The binding site on this STAS/SEC14 domain-containing protein, from a Flavobacteriaceae bacterium, posed a problem of mixed chemistry. Its largely helical surface set aliphatic and aromatic side chains among glutamates and an arginine, so a binder had to cover nonpolar patches while accommodating charges of both signs. All structures and binding effects described here were inferred by computation, and none was measured.

Target sequence: MKLLEAQVATYELEYGLVKVSAKTMHVFFNADAIMDLETVYQLIGISEVHFRDQTFGVLLDYQNQFTIDPHALNFLAQVEHFKGLALLTHQQKAILNFGIVKLFFEKPIEVFYSLENAELWLSNKIAA

Starting nanobody (VHH): EVQLQASGGGFVQPGGSLRLSCAASGATFSLFIVGWFRQAPGKEREFVSAIFLNPRYGHYYADSVKGRFTISRDNSKNTVYLQMNSLRAEDTATYYCAWYIRRSGPKFDRYWGQGTQVTVSS

Residues are numbered sequentially along each chain, without an antibody numbering scheme. All mutations were in the binder, and the target's residues are identified as such. Each variant was built on and compared with the reference, the best design up to that point, initially the starting nanobody.

## Variant 1

In p.Ala50Thr/p.Pro106Thr, the CDR2 alanine had grazed target Tyr11, and the CDR3 proline had rested on target Phe75 and Gln78. Predicted affinity was essentially unchanged, and the reference stayed. Thr50 hydrogen-bonded to target Tyr11, and Thr106 extended the packing to target Ile44 and Val79. These gains may have been offset by the loss of Arg102's salt bridge to target Glu38 and two backbone hydrogen bonds to target Tyr41.

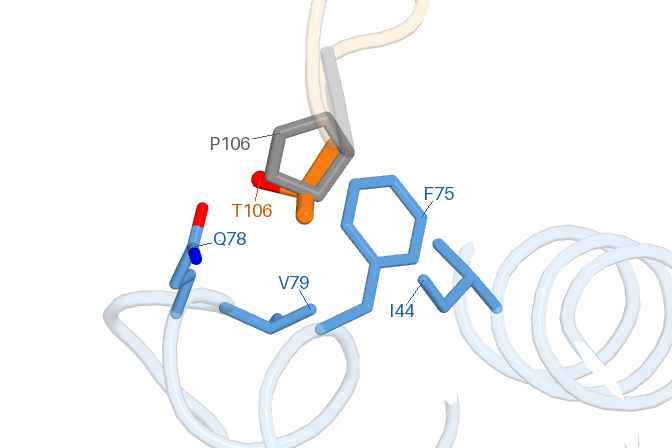
The p.Pro106Thr site with target Ile44, Phe75, Gln78 and Val79, with the old side chain gray, the new one orange and the target's residues blue. These views use one predicted model apiece and draw its polar contacts as dashes; the text goes by what most predictions agree on, which may be fewer bonds.

## Variant 2

The pair p.Arg56Asn/p.Tyr100Asn replaced a CDR2 arginine salt-bridged to target Glu14 and a CDR3 tyrosine lying against target Glu48 and Val49. This variant was expected to be a much weaker binder. It had no reliable modelled placement on the target. Asparagine can supply neither the charge nor the broad aromatic surface, and either loss could have mattered.

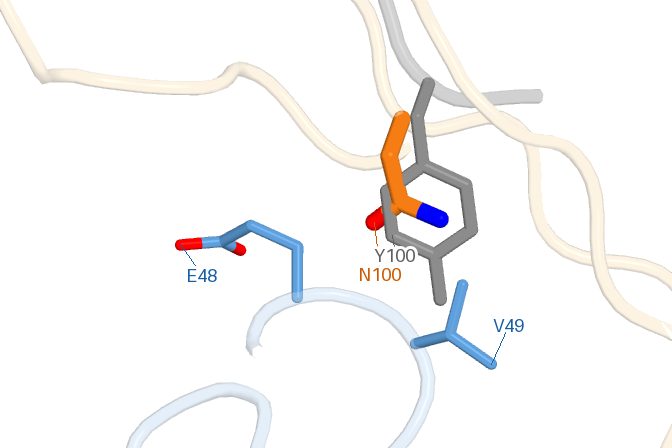
The p.Tyr100Asn site with target Glu48 and Val49.

## Variant 3

Next came p.Leu31Ala/p.Arg102Pro/p.Arg103Pro. Leu31 in CDR1 had no persistent target contact. In CDR3, Arg102 paired with target Glu38 and leaned on target Tyr41, to which the Arg103 backbone hydrogen-bonded. The variant came out far behind in the prediction, without a dependable binding orientation. Consecutive prolines restrict the backbone and remove two amide hydrogens, which may have distorted the loop.

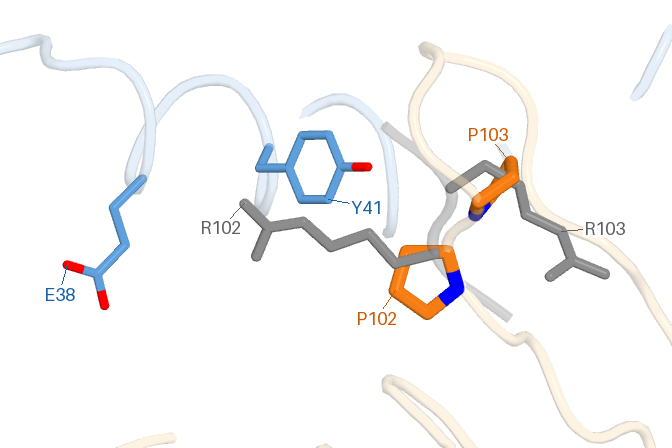
The p.Arg102Pro/p.Arg103Pro sites with target Glu38 and Tyr41.

## Variant 4

Both mutations of p.Ser104Leu/p.Arg110Asp lay in CDR3. The serine backbone had hydrogen-bonded to target Tyr41, while Arg110 packed against target Arg52 despite their like charges. The modelled interface deteriorated sharply. Asp110 did form a salt bridge with target Arg52, but Phe108 lost its backbone hydrogen bond to that residue, and Leu104 made no lasting contact. The new charge pair apparently could not make up for disturbing the loop.

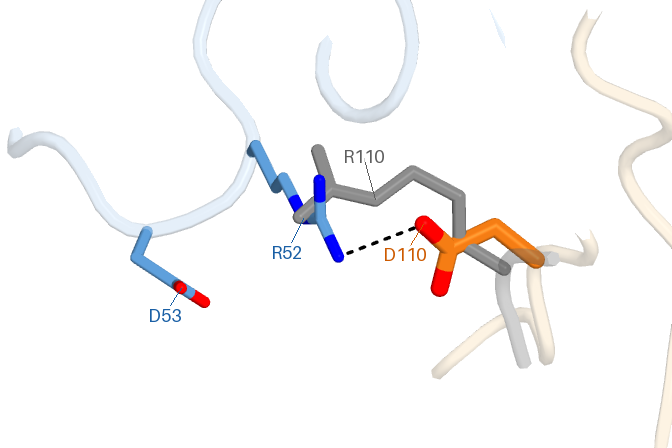
The p.Arg110Asp site with target Arg52 and Asp53.

## Variant 5

With p.Arg102Tyr/p.Gly105Val, CDR3 gave up the arginine contacting target Glu38 and Tyr41, and a glycine whose backbone bonded to that same tyrosine. The pair was expected to reduce affinity greatly. No trustworthy complex emerged. Branched valine may have been unable to follow the glycine's backbone turn, though its effect was not separated from that of Tyr102.

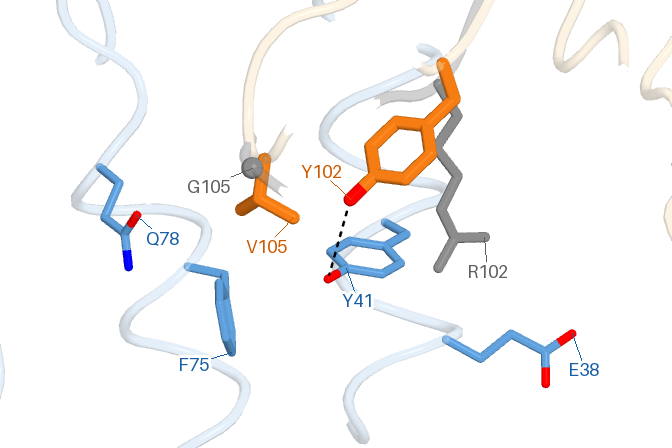
The p.Arg102Tyr/p.Gly105Val sites with target Glu38, Tyr41, Phe75 and Gln78.

## Variant 6

The substitutions p.Phe32Tyr/p.Lys107Arg altered a CDR1 ring packed on target Tyr41 and Gln42, and a CDR3 lysine that just reached target Arg52. Together they were expected to enhance affinity, and both entered the reference. Tyr32 hydrogen-bonded to target Glu38 and stayed against target Gln42. Arg107 packed on target Glu48, Val79 and His81, formed a salt bridge with that glutamate and bonded to the backbone of target Arg52, despite the nearby positive charge. Added hydrogen-bond donors plausibly suited this acidic surface.

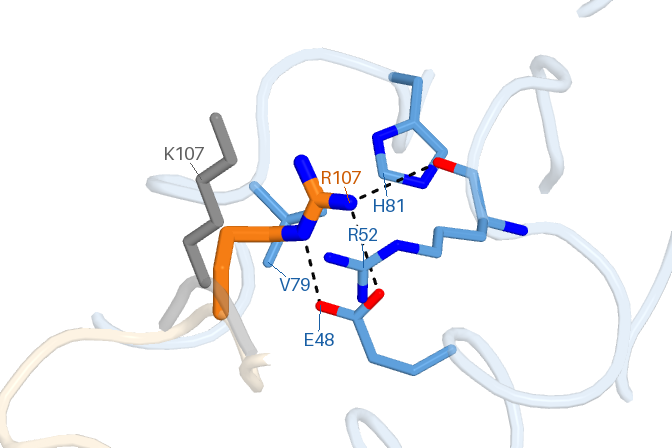
The p.Lys107Arg site with target Glu48, Arg52, Val79 and His81.

## Variant 7

In p.Ile101Phe/p.Arg102Pro, the CDR3 isoleucine had no regular target partner, whereas the arginine engaged target Glu38 and Tyr41. The prediction put this variant behind the reference. Phe101 also lacked a partner, and Pro102 kept only the packing on target Tyr41. Arg56 took over the salt bridge to target Glu38, but hydrogen bonds from Tyr32, Ser104 and Phe108 disappeared, possibly accounting for the decline.

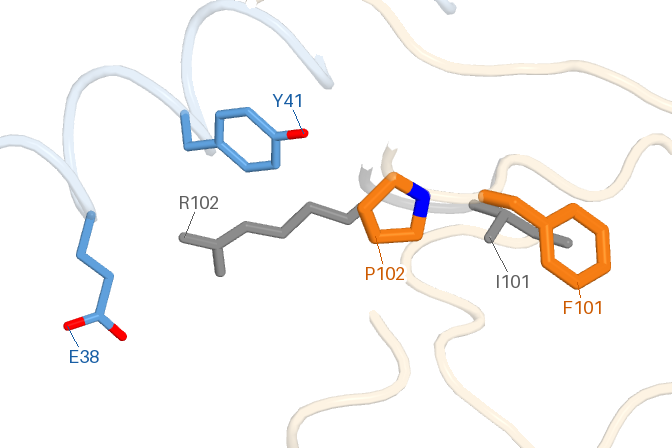
The p.Ile101Phe/p.Arg102Pro sites with target Glu38 and Tyr41.

## Variant 8

The combination p.Phe52Tyr/p.Tyr57Thr/p.Arg102Ser changed two CDR2 rings and Arg102, the partner of target Glu38 and Tyr41. Binder Phe52 had packed on target Tyr11, Gln42 and Ile46, and Tyr57 had packed on and hydrogen-bonded to target Gln42. A far weaker binder was predicted. Tyr52 added hydrogen bonds to the target backbone, and Ser102 one to target Tyr41. However, Thr57 and Tyr32 lost their contacts, and framework Tyr60 lost its bond to the backbone of target Glu12. The new bonds probably repaid little of the lost aromatic coverage.

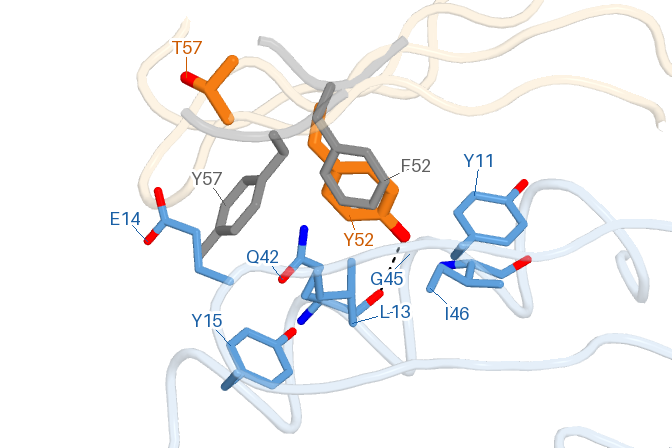
The p.Phe52Tyr/p.Tyr57Thr sites with target residues including Tyr11, Gln42 and Ile46.

## Variant 9

Before p.Tyr32Ser/p.Pro106Tyr, Tyr32 contacted target Glu38 and Gln42, and Pro106 nestled against target Phe75, Gln78 and Val79. The modelled interface became much poorer. Ser32 made no sustained contact, Tyr106 retained only target Phe75, and several polar links elsewhere broke. Serine was probably too short for its site, and tyrosine too bulky for the proline's.

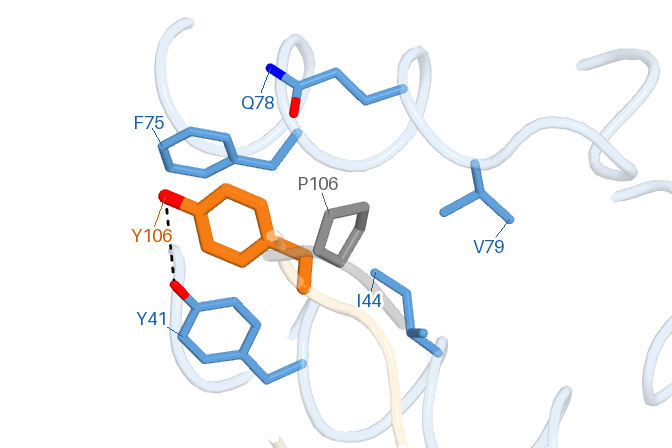
The p.Pro106Tyr site with target Tyr41, Ile44, Phe75, Gln78 and Val79.

## Variant 10

The CDR1 pair p.Phe29Ser/p.Leu31Ala shrank two hydrophobic residues, neither in steady contact with the target. It came out ahead in the prediction and became the reference. Neither new residue engaged the target, but Tyr32 gained packing on target Tyr41 and Tyr57 hydrogen-bonded to target Glu38, while binder Phe52 left target Tyr11. The benefit was presumably indirect, perhaps through a resettling of CDR1.

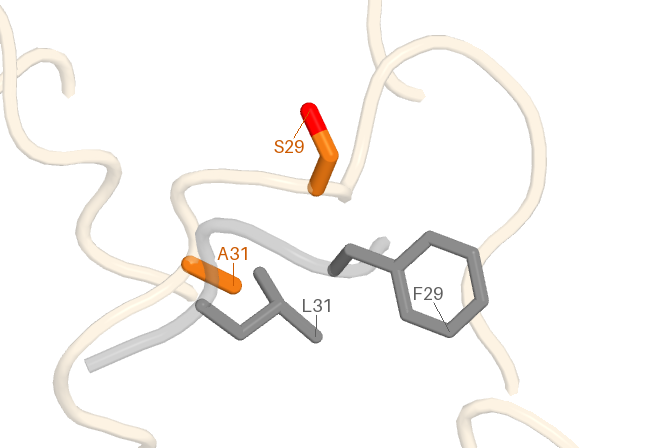
The p.Phe29Ser/p.Leu31Ala sites, with no target residue close enough to be drawn.

## Variant 11

The mutations p.Tyr32Phe/p.Tyr57Gln replaced two tyrosines that each hydrogen-bonded to target Glu38 and packed on target Gln42, with Tyr32 also against target Tyr41. Expected affinity stayed about level, so the reference was retained. Phe32 preserved the ring packing, Gln57 fell out of contact, and binder Phe52 regained target Tyr11. The two hydrogen bonds thus appeared dispensable in this background.

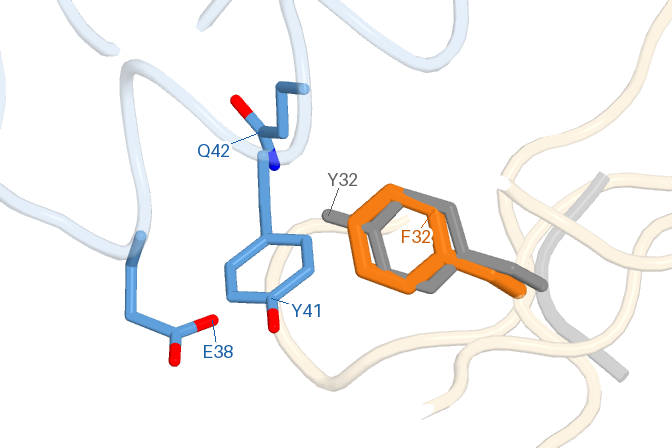
The p.Tyr32Phe site with target Glu38, Tyr41 and Gln42.

## Variant 12

In p.Arg102Pro/p.Arg103Pro, the first arginine still bridged to target Glu38 and packed on target Tyr41, which the second only brushed. The change was expected to reduce affinity severely. The prolines kept similar contacts with target Tyr41, and Arg56 picked up target Glu38, but Tyr32 lost its hydrogen bond and Pro106 left target Val79. As in variant 3, two adjacent prolines may have overconstrained CDR3.

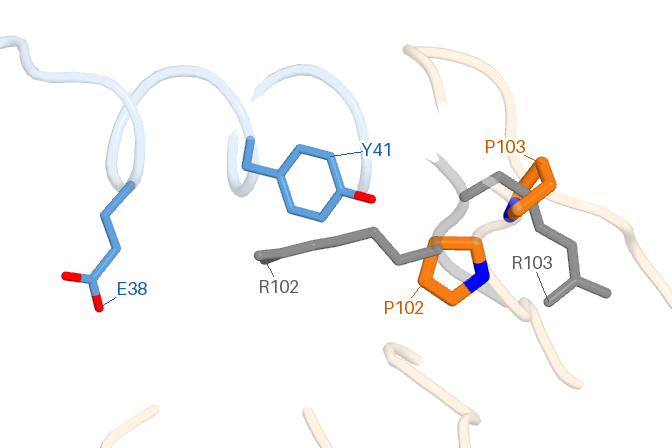
The p.Arg102Pro/p.Arg103Pro sites with target Glu38 and Tyr41.

## Variant 13

The pair p.Gly105Leu/p.Arg110Tyr replaced a glycine lightly touching target Tyr41 and Phe75, and an arginine that lay on target Arg52 and now paired with target Asp53. It fell far behind in the prediction. Leu105 packed on both target rings and made a backbone bond to target Tyr41. Tyr110 stayed on target Arg52 but lost the salt bridge, and Arg107 lost its links to target Glu48 and Arg52. The added bulk may have displaced the loop.

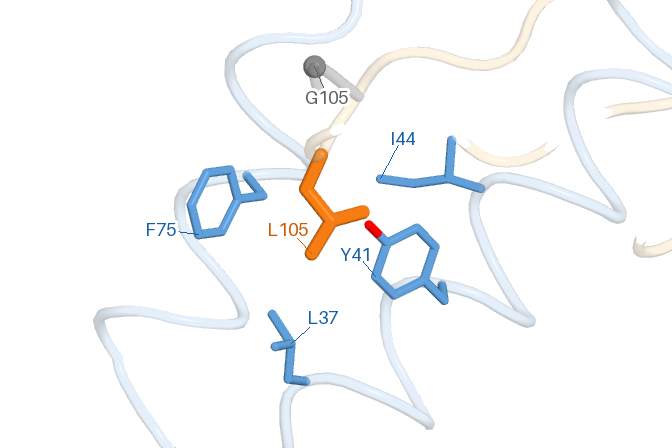
The p.Gly105Leu site with target Leu37, Tyr41, Ile44 and Phe75.

## Variant 14

With p.Arg102Tyr/p.Arg110Lys, the arginines bridging to target Glu38 and Asp53 were both exchanged. The result was expected to be a considerably weaker binder. Tyr102 and Lys110 kept their packing on target Tyr41 and Arg52, respectively, but both salt bridges vanished, as did hydrogen bonds from Tyr32 and Arg107. Lysine's failure to keep the bridge suggested that arginine's reach and shape mattered at position 110.

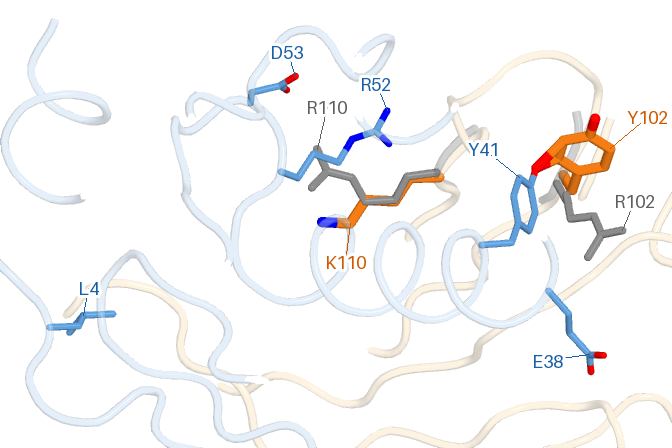
The p.Arg102Tyr/p.Arg110Lys sites with target residues including Glu38, Tyr41, Arg52 and Asp53.

## Variant 15

The substitutions p.Arg102His/p.Phe108Tyr altered the arginine at target Glu38 and Tyr41, and a CDR3 ring seated among target Tyr41, Ile44, Gly45 and Glu48. The modelled interface deteriorated markedly. Tyr108 bonded to the backbone of target Tyr41 but stopped packing on that residue. His102 kept the packing without the salt bridge, and Tyr32 lost its contacts. The extra hydroxyl may have crowded a snug site, although the histidine could share responsibility.

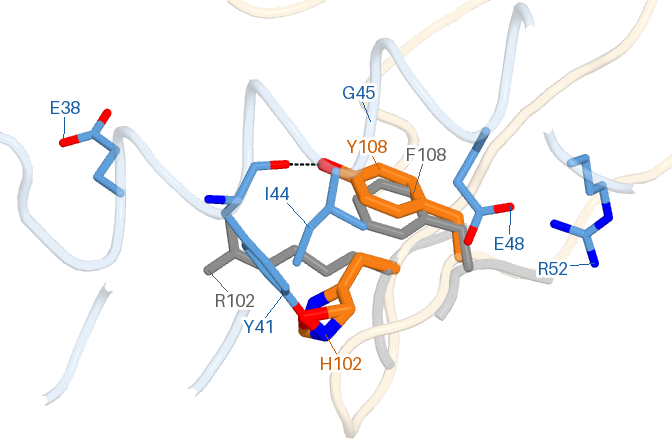
The p.Arg102His/p.Phe108Tyr sites with target Glu38, Tyr41, Ile44, Gly45, Glu48 and Arg52.

## Variant 16

In p.Ile101Phe/p.Arg102Pro/p.Arg103Lys, Ile101 had no stable contact, Arg102 engaged target Glu38 and Tyr41, and Arg103 skimmed that tyrosine. The modelled interface improved, and all three mutations were carried forward. Of the new residues, only Pro102 touched the target, and just lightly. Pro106 gained target Ile44, while Tyr32 lost its bond to target Glu38 and Arg107 its hold on target Glu48. These contacts did not explain the gain. Variant 7 had lacked both Lys103 and the smaller CDR1 residues, so either could have made the difference.

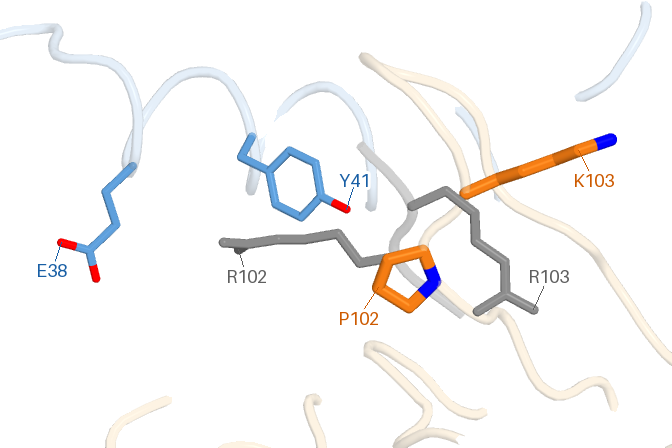
The p.Arg102Pro/p.Arg103Lys sites with target Glu38 and Tyr41.

## Variant 17

The pair p.Tyr100Asp/p.Gly105Leu replaced the ring on target Glu48 and Val49, and the glycine skirting target Tyr41 and Phe75. A steep loss of affinity was predicted, and no credible docking arrangement was found. Aspartate would have removed nonpolar cover and brought a negative charge near the target glutamate, while leucine may again have strained the loop.

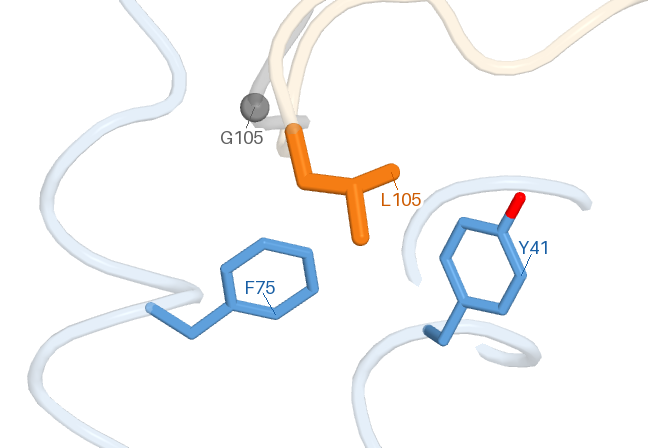
The p.Gly105Leu site with target Tyr41 and Phe75.

## The final design and the target's preferences

Variant 16 was the best design overall, carrying p.Phe29Ser/p.Leu31Ala/p.Phe32Tyr/p.Ile101Phe/p.Arg102Pro/p.Arg103Lys/p.Lys107Arg. Its interface was modelled with confidence, and it was expected to be a much stronger binder than the starting nanobody.

Final sequence: EVQLQASGGGFVQPGGSLRLSCAASGATSSAYIVGWFRQAPGKEREFVSAIFLNPRYGHYYADSVKGRFTISRDNSKNTVYLQMNSLRAEDTATYYCAWYFPKSGPRFDRYWGQGTQVTVSS

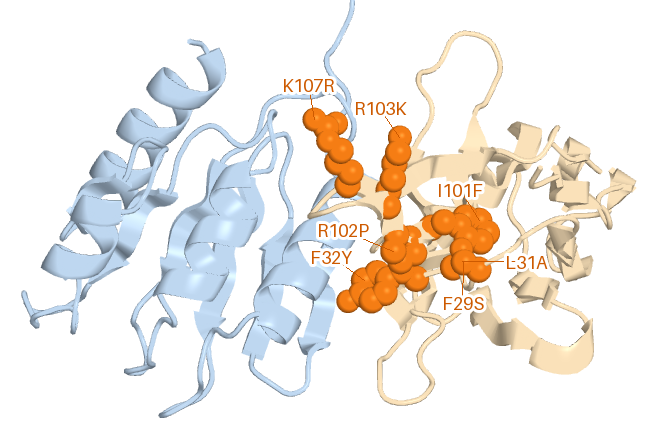
The whole final complex, with the target pale blue, the binder pale orange and side chains that differ from the start as orange spheres.

The predictions favored broad hydrophobic and aromatic coverage of the target's helical face. In CDR3, Tyr100 covered target Glu48 and Val49, Phe108 sat among target Tyr41, Ile44, Gly45 and Glu48, and compact Pro106 met target Ile44, Phe75, Gln78 and Val79. Ile33, Phe37 and Phe47 surrounded target Val49, binder Phe52 covered target Gln42 and Ile46, and Tyr60 packed along the target strand, bonding to the backbone of target Glu12. These last five residues were mostly untested.

The models also favored an aromatic ring at binder position 32, glycine at 105, arginine at 110 and small residues at 29 and 31. Arg107 arrived in an improved variant, but its initial contacts did not persist, and the salt bridge from position 102 proved dispensable in the final context.

The predictions disfavored variants with small polar residues at 100, adjacent prolines at 102 and 103, bulk at 105 or 106, or a hydroxyl on Phe108. Because mutations always came in groups, these assignments remained inferences. Overall, preserving aromatic packing and the fit of CDR3 appeared to matter more to predicted affinity than adding individual hydrogen bonds or salt bridges.